Mutating a minibinder against a DUF3263 protein

The target is a DUF3263 domain-containing protein from Nocardioidaceae, or possibly one domain of it. Its site spans the N-terminus and nearby helices, mixing nonpolar and charged side chains.

Target sequence: MLSVRDHMTLRLASAHYRYPARREADVHELLAMSPTLFWRHVHTLLDSPAALAAYPREVNRLRRLREQRRGARRAT

Starting minibinder, 87 residues: MSKEEKAENKEYIKKMTRLFMLLLMVLNAIEENGEFTEENREEFKEITDSLLRKINKLEDEFRKSGDFEIARQFQKLKDKLLRRISR

Modelled complex:
Amino acid sequence: MLSVRDHMTLRLASAHYRYPARREADVHELLAMSPTLFWRHVHTLLDSPAALAAYPREVNRLRRLREQRRGARRAT
Amino acid sequence: MSKEEKAENKEYIKKMTRLFMLLLMVLNAIEENGEFTEENREEFKEITDSLLRKINKLEDEFRKSGDFEIARQFQKLKDKLLRRISR
């Protein structure tokens, strides 16, 4: 089961923001989280079965972005 | 009022509208998933009350500065949120 803050975290992370600073401002306004704390919480939620069940498209997209960043650093 | 001040006022309305729409989408998701626990109701109330206080402050500031059209737009956002919560 997801909390209200979990729902907001996933929606803020998956929403389109032309400028990352605007997402950071919205995160601060609604959640009182620093960018570091916010993205750490996002990555924790991406491994949650409840988050995948509630936001399957969003979680899968965010997982792909995470894997692309990891793959780019590990490519041989 | 300067061009820069008008642009800043529009940004405040855009920001609050965006945050308001996000809050409504979260409420809809919680209802659809049957996730209205006591803890989620408390959390939703806390965030909603915080946003309403910010909207009220902005509405008052714009009204005091004579910017009644923008204050009216914040009043409309507030009314929409309160109607949705009471549903």

The binder's first helix lies across target Met8, Leu12 and Leu30, with charged residues facing target Arg22, Asp26 and Glu29. The following loop and second helix hold the target's N-terminus. Every structure and effect here is computed, and none is measured in a laboratory.

Each design is compared with the parent, the best so far, which initially is the starting sequence. Residues are the binder's unless labelled as the target's.

1. With p.Leu22Val/p.Leu23Gln/p.Lys54Arg, the modelled interaction gets much weaker. Leu22 touches target Arg11, Leu12 and Leu30, whereas the shorter valine reaches only Leu30. Gln23 puts a polar group beside target Met8, and Arg54 keeps the salt bridge to target Glu29. Poorer nonpolar packing is plausible, but no single mutation can be blamed.

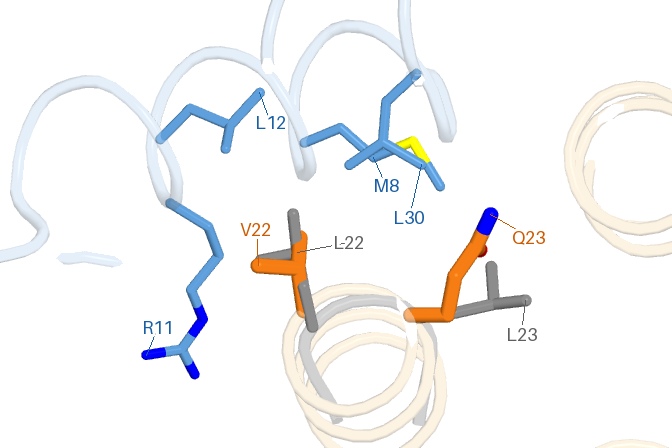
p.Leu22Val/p.Leu23Gln beside target Met8, Arg11, Leu12 and Leu30, with old side chains gray, new ones orange and target residues blue. The close-ups each come from a single predicted structure, whose polar contacts are dashed; the text goes by what most predictions agree on, which may be fewer bonds.

2. The pair p.Met25Ala/p.Leu51Thr weakens the modelled interaction. Ala25 still touches target Arg11, and Thr51 only grazes target Leu30. Nearby, Leu22 loses target Arg11 and Leu30, so the smaller side chains may disturb their neighbours' packing.

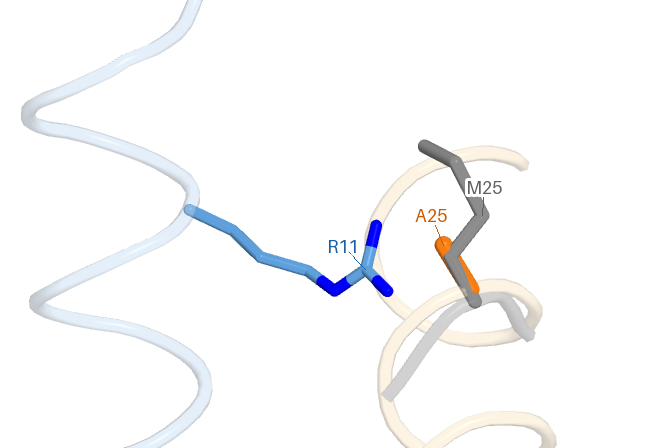
p.Met25Ala beside target Arg11.

3. Combining p.Lys15Leu/p.Leu19Phe/p.Met25Val/p.Phe44Trp makes the modelled interaction far weaker. Phe19, Val25 and Trp44 keep their predecessors' partners. Leucine at 15, however, cannot form lysine's salt bridge to target Glu29, and removing a positive charge from this acidic patch probably contributes.

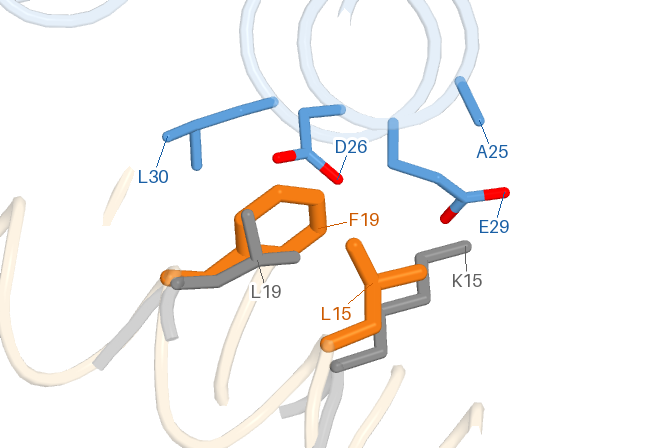
p.Leu19Phe/p.Lys15Leu with target Ala25, Asp26, Glu29 and Leu30.

4. Under p.Glu11Asp/p.Ala29Gln/p.Glu46Gln, the modelled interaction weakens. Gln29 improves on alanine's reach, packing against target His7 and hydrogen bonding to target Arg11. But Asp11, one carbon shorter than glutamate, loses the salt bridge to target Arg22, which may outweigh those gains. Position 46 makes no steady contact either way.

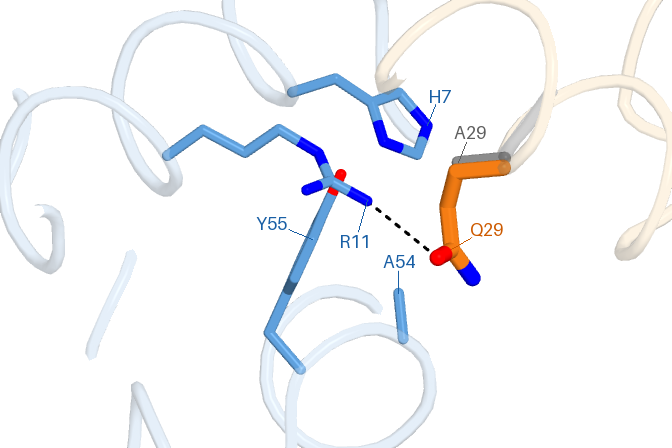
p.Ala29Gln among target His7, Arg11, Ala54 and Tyr55.

5. The modelled interaction is much weaker with p.Glu35Tyr/p.Phe44Val/p.Ile47Leu. No reliable pose emerges, so only the old contacts offer clues. Glu35 hydrogen bonds to target His7 and the backbone of target Leu2, while Phe44 and Ile47 cover target Val4, Arg5 and Met8. Changing all three may loosen the hold on the N-terminus.

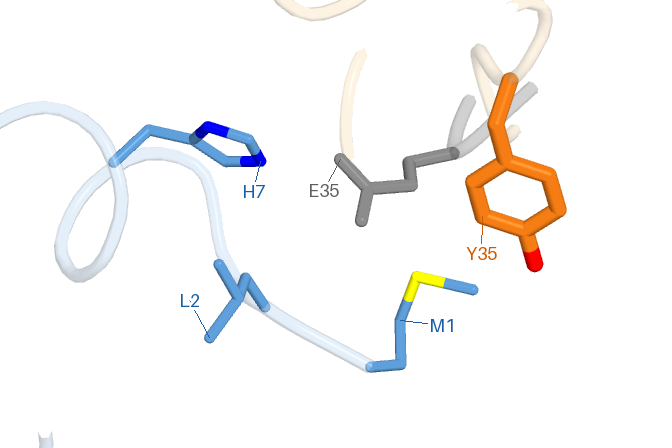
p.Glu35Tyr near target Met1, Leu2 and His7.

6. Introducing p.Lys15Leu/p.Leu19Phe/p.Glu43Val/p.Glu46Lys sharply weakens the modelled interaction, and the binder's placement is uncertain. The mutations remove the charges that pair Lys15 with target Glu29 and Glu43 with target Arg5. Losing salt bridges at both ends of the site is a possible cause.

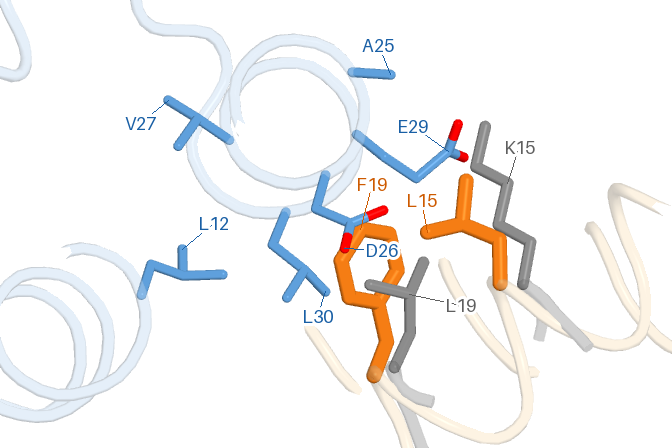
p.Leu19Phe/p.Lys15Leu laid onto the parent's pose, near target Ala25, Asp26, Glu29 and Leu30.

7. For p.Ile30Val/p.Glu35Asn/p.Thr37Val/p.Ile47Thr, the modelled interaction is far weaker, with no dependable pose. In the parent, all four positions touch the stretch from target Met1 to Met8. Trimming two isoleucines and removing Glu35's charge may leave that stretch poorly supported.

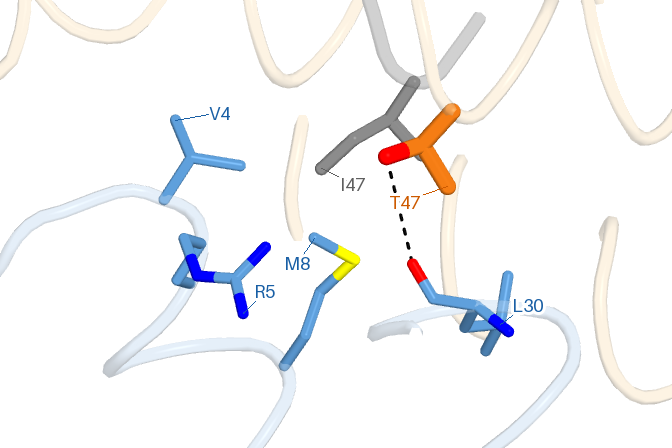
p.Ile47Thr with target Val4, Arg5, Met8 and Leu30.

8. With p.Lys15Arg/p.Leu19Ile/p.Asn40Leu, the modelled interaction is about unchanged, and the parent stays. Leu40 touches target Ser3 but cannot make asparagine's hydrogen bonds to the target backbone. Ile19 loses target Asp26, while Arg15 spreads over target Ala25, Asp26 and Glu29 without a salt bridge. Tyr12 and Met16 also reach target Glu29, so gains and losses may cancel.

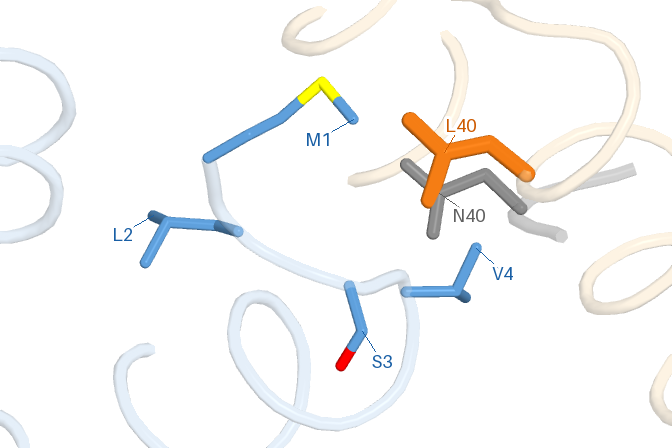
p.Asn40Leu beside target Met1, Leu2, Ser3 and Val4.

9. The double mutation p.Lys15Arg/p.Lys54Arg leaves the modelled interaction much as it was, and is not kept. Arginine's broad charged group at 15 bridges both target Asp26 and Glu29, where lysine bridged only the latter. Arg54, though, loses its salt bridge to target Glu29, perhaps offsetting the gain.

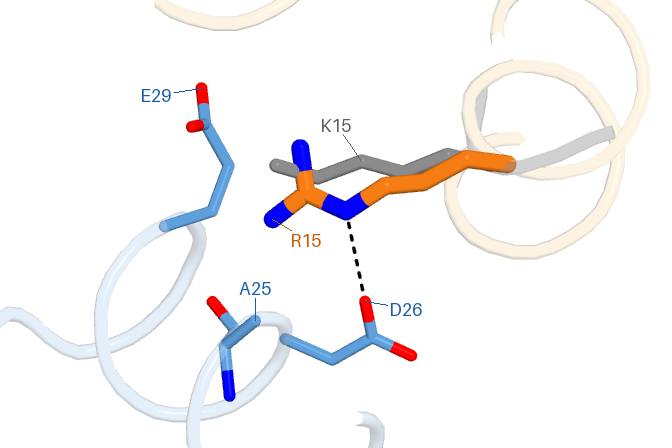
p.Lys15Arg facing target Ala25, Asp26 and Glu29.

10. After p.Glu35Lys/p.Lys54Ile, the modelled interaction is far weaker and no trustworthy pose remains. Lysine cannot accept the hydrogen bonds that Glu35 takes from target Leu2 and His7, and isoleucine cannot form a salt bridge with target Glu29. Either loss could matter.

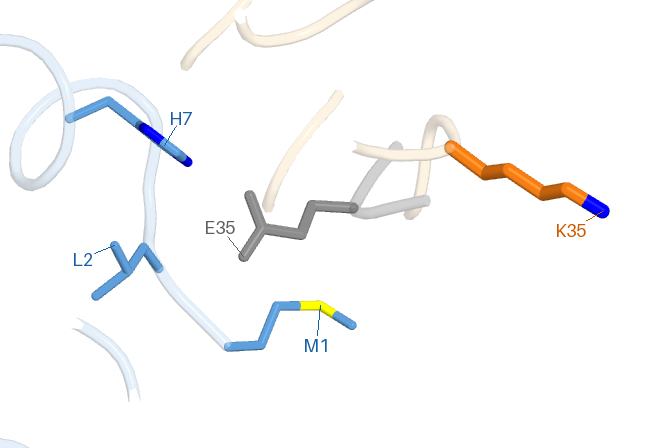
p.Glu35Lys laid onto the parent's pose, near target Met1, Leu2 and His7.

11. Pairing p.Leu19Lys/p.Glu35Asp greatly weakens the modelled interaction. Lys19 keeps leucine's partners, target Asp26, Glu29 and Leu30, but forms no salt bridge, so its charge may be partly buried without compensation. The shorter Asp35 still bonds to target His7 but misses the backbone of target Leu2.

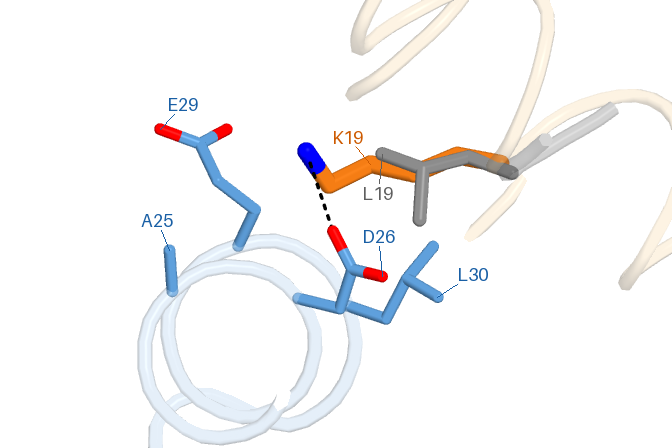
p.Leu19Lys against target Ala25, Asp26, Glu29 and Leu30.

12. With p.Lys15Arg/p.Ala29Tyr/p.Asn40Leu/p.Phe44Ala, the modelled interaction gets stronger, and this design becomes the parent. Tyr29 packs against target His7 and Ala54, where alanine hardly reached the surface. Arg15 forms a salt bridge with target Asp26, Leu40 touches target Ser3, and Ala44 largely gives up target Val4. Arg15 and Leu40 also appeared in the neutral design 8, which makes the ring at 29 an attractive but unproven explanation.

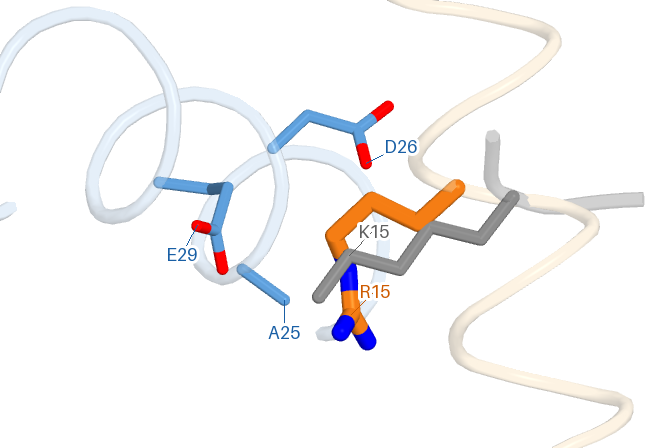
p.Lys15Arg alongside target Ala25, Asp26 and Glu29.

13. Adding p.Leu19Trp/p.Glu43Asp makes the modelled interaction much weaker. Trp19 gains a hydrogen bond to target Asp26, but neighbouring Arg15 loses its packing on target Ala25 and Asp26, suggesting crowding. The shorter Asp43 drops glutamate's contact with target Ser3 and its hydrogen bond to the backbone of target Arg5.

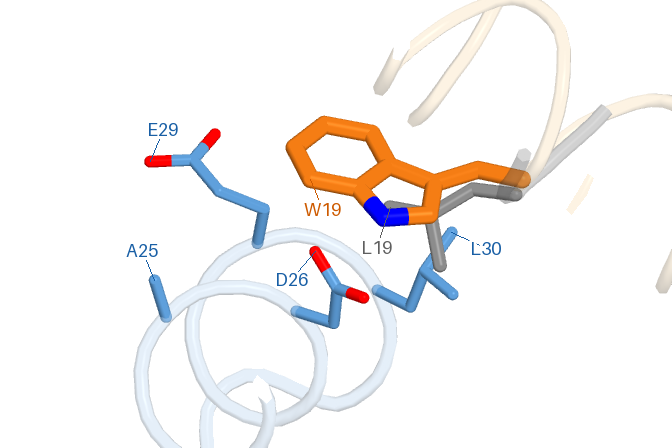
p.Leu19Trp with target Ala25, Asp26, Glu29 and Leu30.

14. The set p.Tyr12Asn/p.Arg15Trp/p.Val26Asp gives a weaker modelled interaction, and the pose shifts. Asn12 leaves target Glu29 for target Arg22, and Trp15 reaches target Ala15 and Tyr17. Asp26 gains a salt bridge to target Arg11 but loses valine's contact with target Met8. The new contacts apparently do not repay the loss of salt bridges from Arg15 and Arg18 to target Asp26.

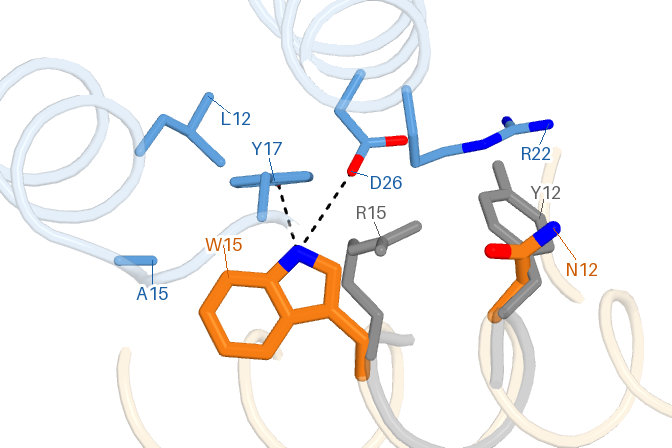
p.Arg15Trp/p.Tyr12Asn near target Leu12, Ala15, Tyr17, Arg22 and Asp26, with the old binder laid onto the new pose.

15. The modelled interaction grows stronger with p.Met16Phe/p.Leu22Val, and both are carried forward. Phe16 offers target Glu29 a broader surface than methionine did. Val22 keeps target Met8 and trades target Arg11 and Leu12 for Leu30, while Glu11 regains its salt bridge to target Arg22. Val22 was also in the much weaker design 1, so its value may depend on its neighbours, or Phe16 may supply the gain.

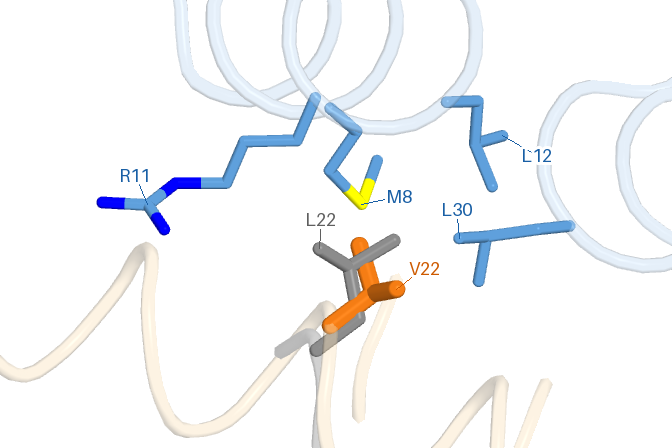
p.Leu22Val among target Met8, Arg11, Leu12 and Leu30.

16. With p.Glu11Ala/p.Met21Asp/p.Lys54Arg/p.Arg72Glu, the modelled interaction gets weaker. Ala11 gives up the salt bridge to target Arg22, echoing design 4. Arg54 keeps its salt bridge to target Glu29 but loses lysine's hydrogen bond to that residue's backbone. Positions 21 and 72 make no steady target contact, though indirect effects are possible.

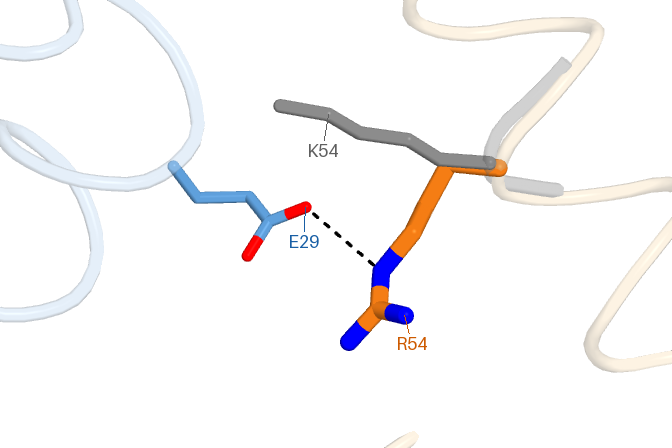
p.Lys54Arg facing target Glu29.

17. The mutations p.Glu5Gln/p.Leu19Ile/p.Ser65Gln strengthen the modelled interaction and are kept. Ile19 retains leucine's partners, target Asp26, Glu29 and Leu30, and Arg15 gains a salt bridge to target Glu29. Isoleucine's different branching may help Arg15 settle, although no such bridge formed in design 8. Neither position 5 nor 65 has a steady contact before or after, so the contacts leave their share unexplained.

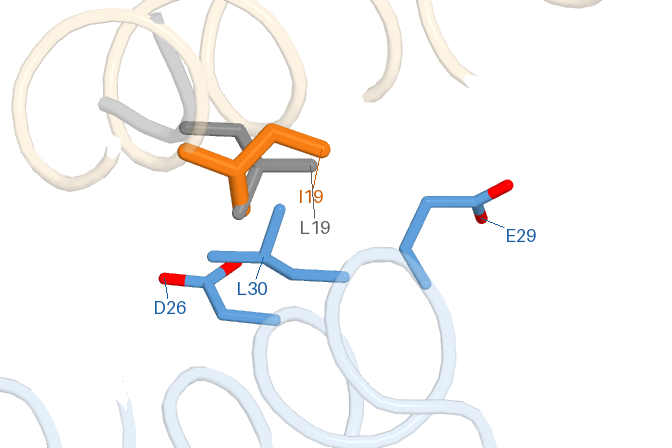
p.Leu19Ile against target Asp26, Glu29 and Leu30.

Design 17 is the best overall, with a confidently predicted interface and a modelled interaction far stronger than at the start. It carries p.Glu5Gln/p.Lys15Arg/p.Met16Phe/p.Leu19Ile/p.Leu22Val/p.Ala29Tyr/p.Asn40Leu/p.Phe44Ala/p.Ser65Gln.

Final sequence: MSKEQKAENKEYIKRFTRIFMVLLMVLNYIEENGEFTEELREEAKEITDSLLRKINKLEDEFRKQGDFEIARQFQKLKDKLLRRISR

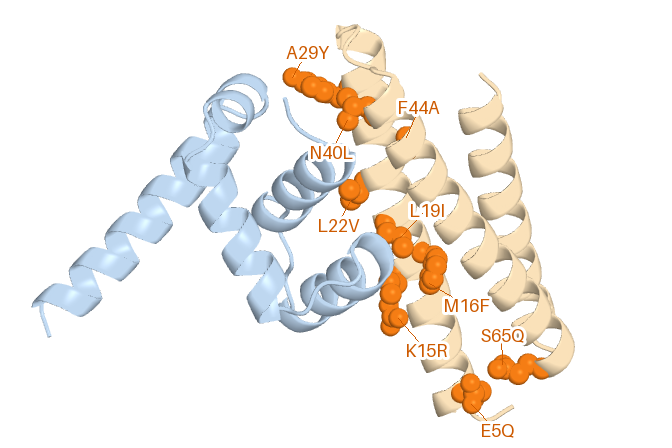
The final complex, with the target pale blue, the binder pale orange and side chains that differ from the start as orange spheres.

The predictions favor an aliphatic centre bordered by complementary charges. Ile19, Val22, Leu23, Val26 and Ile47 together cover target Val4, Met8, Leu12 and Leu30. Arg15, Arg18 and Lys54 supply positive charge to target Asp26 and Glu29, and Glu11 is long enough to reach target Arg22. Aromatic rings fit at the edges, with Phe16 on target Glu29 and Tyr29 on target His7 and Ala54. Glu43 hydrogen bonds to the backbone of target Val4 and Arg5.

They disfavor an aromatic or lysine side chain at 19, loss of the positive charge at 15, and shortening or neutralizing Glu11 or Glu43. Glu35 also seems worth keeping: although it is not among the final contacts, every design replacing it has a much weaker modelled interaction. Because mutations always come in groups, each of these preferences remains an inference.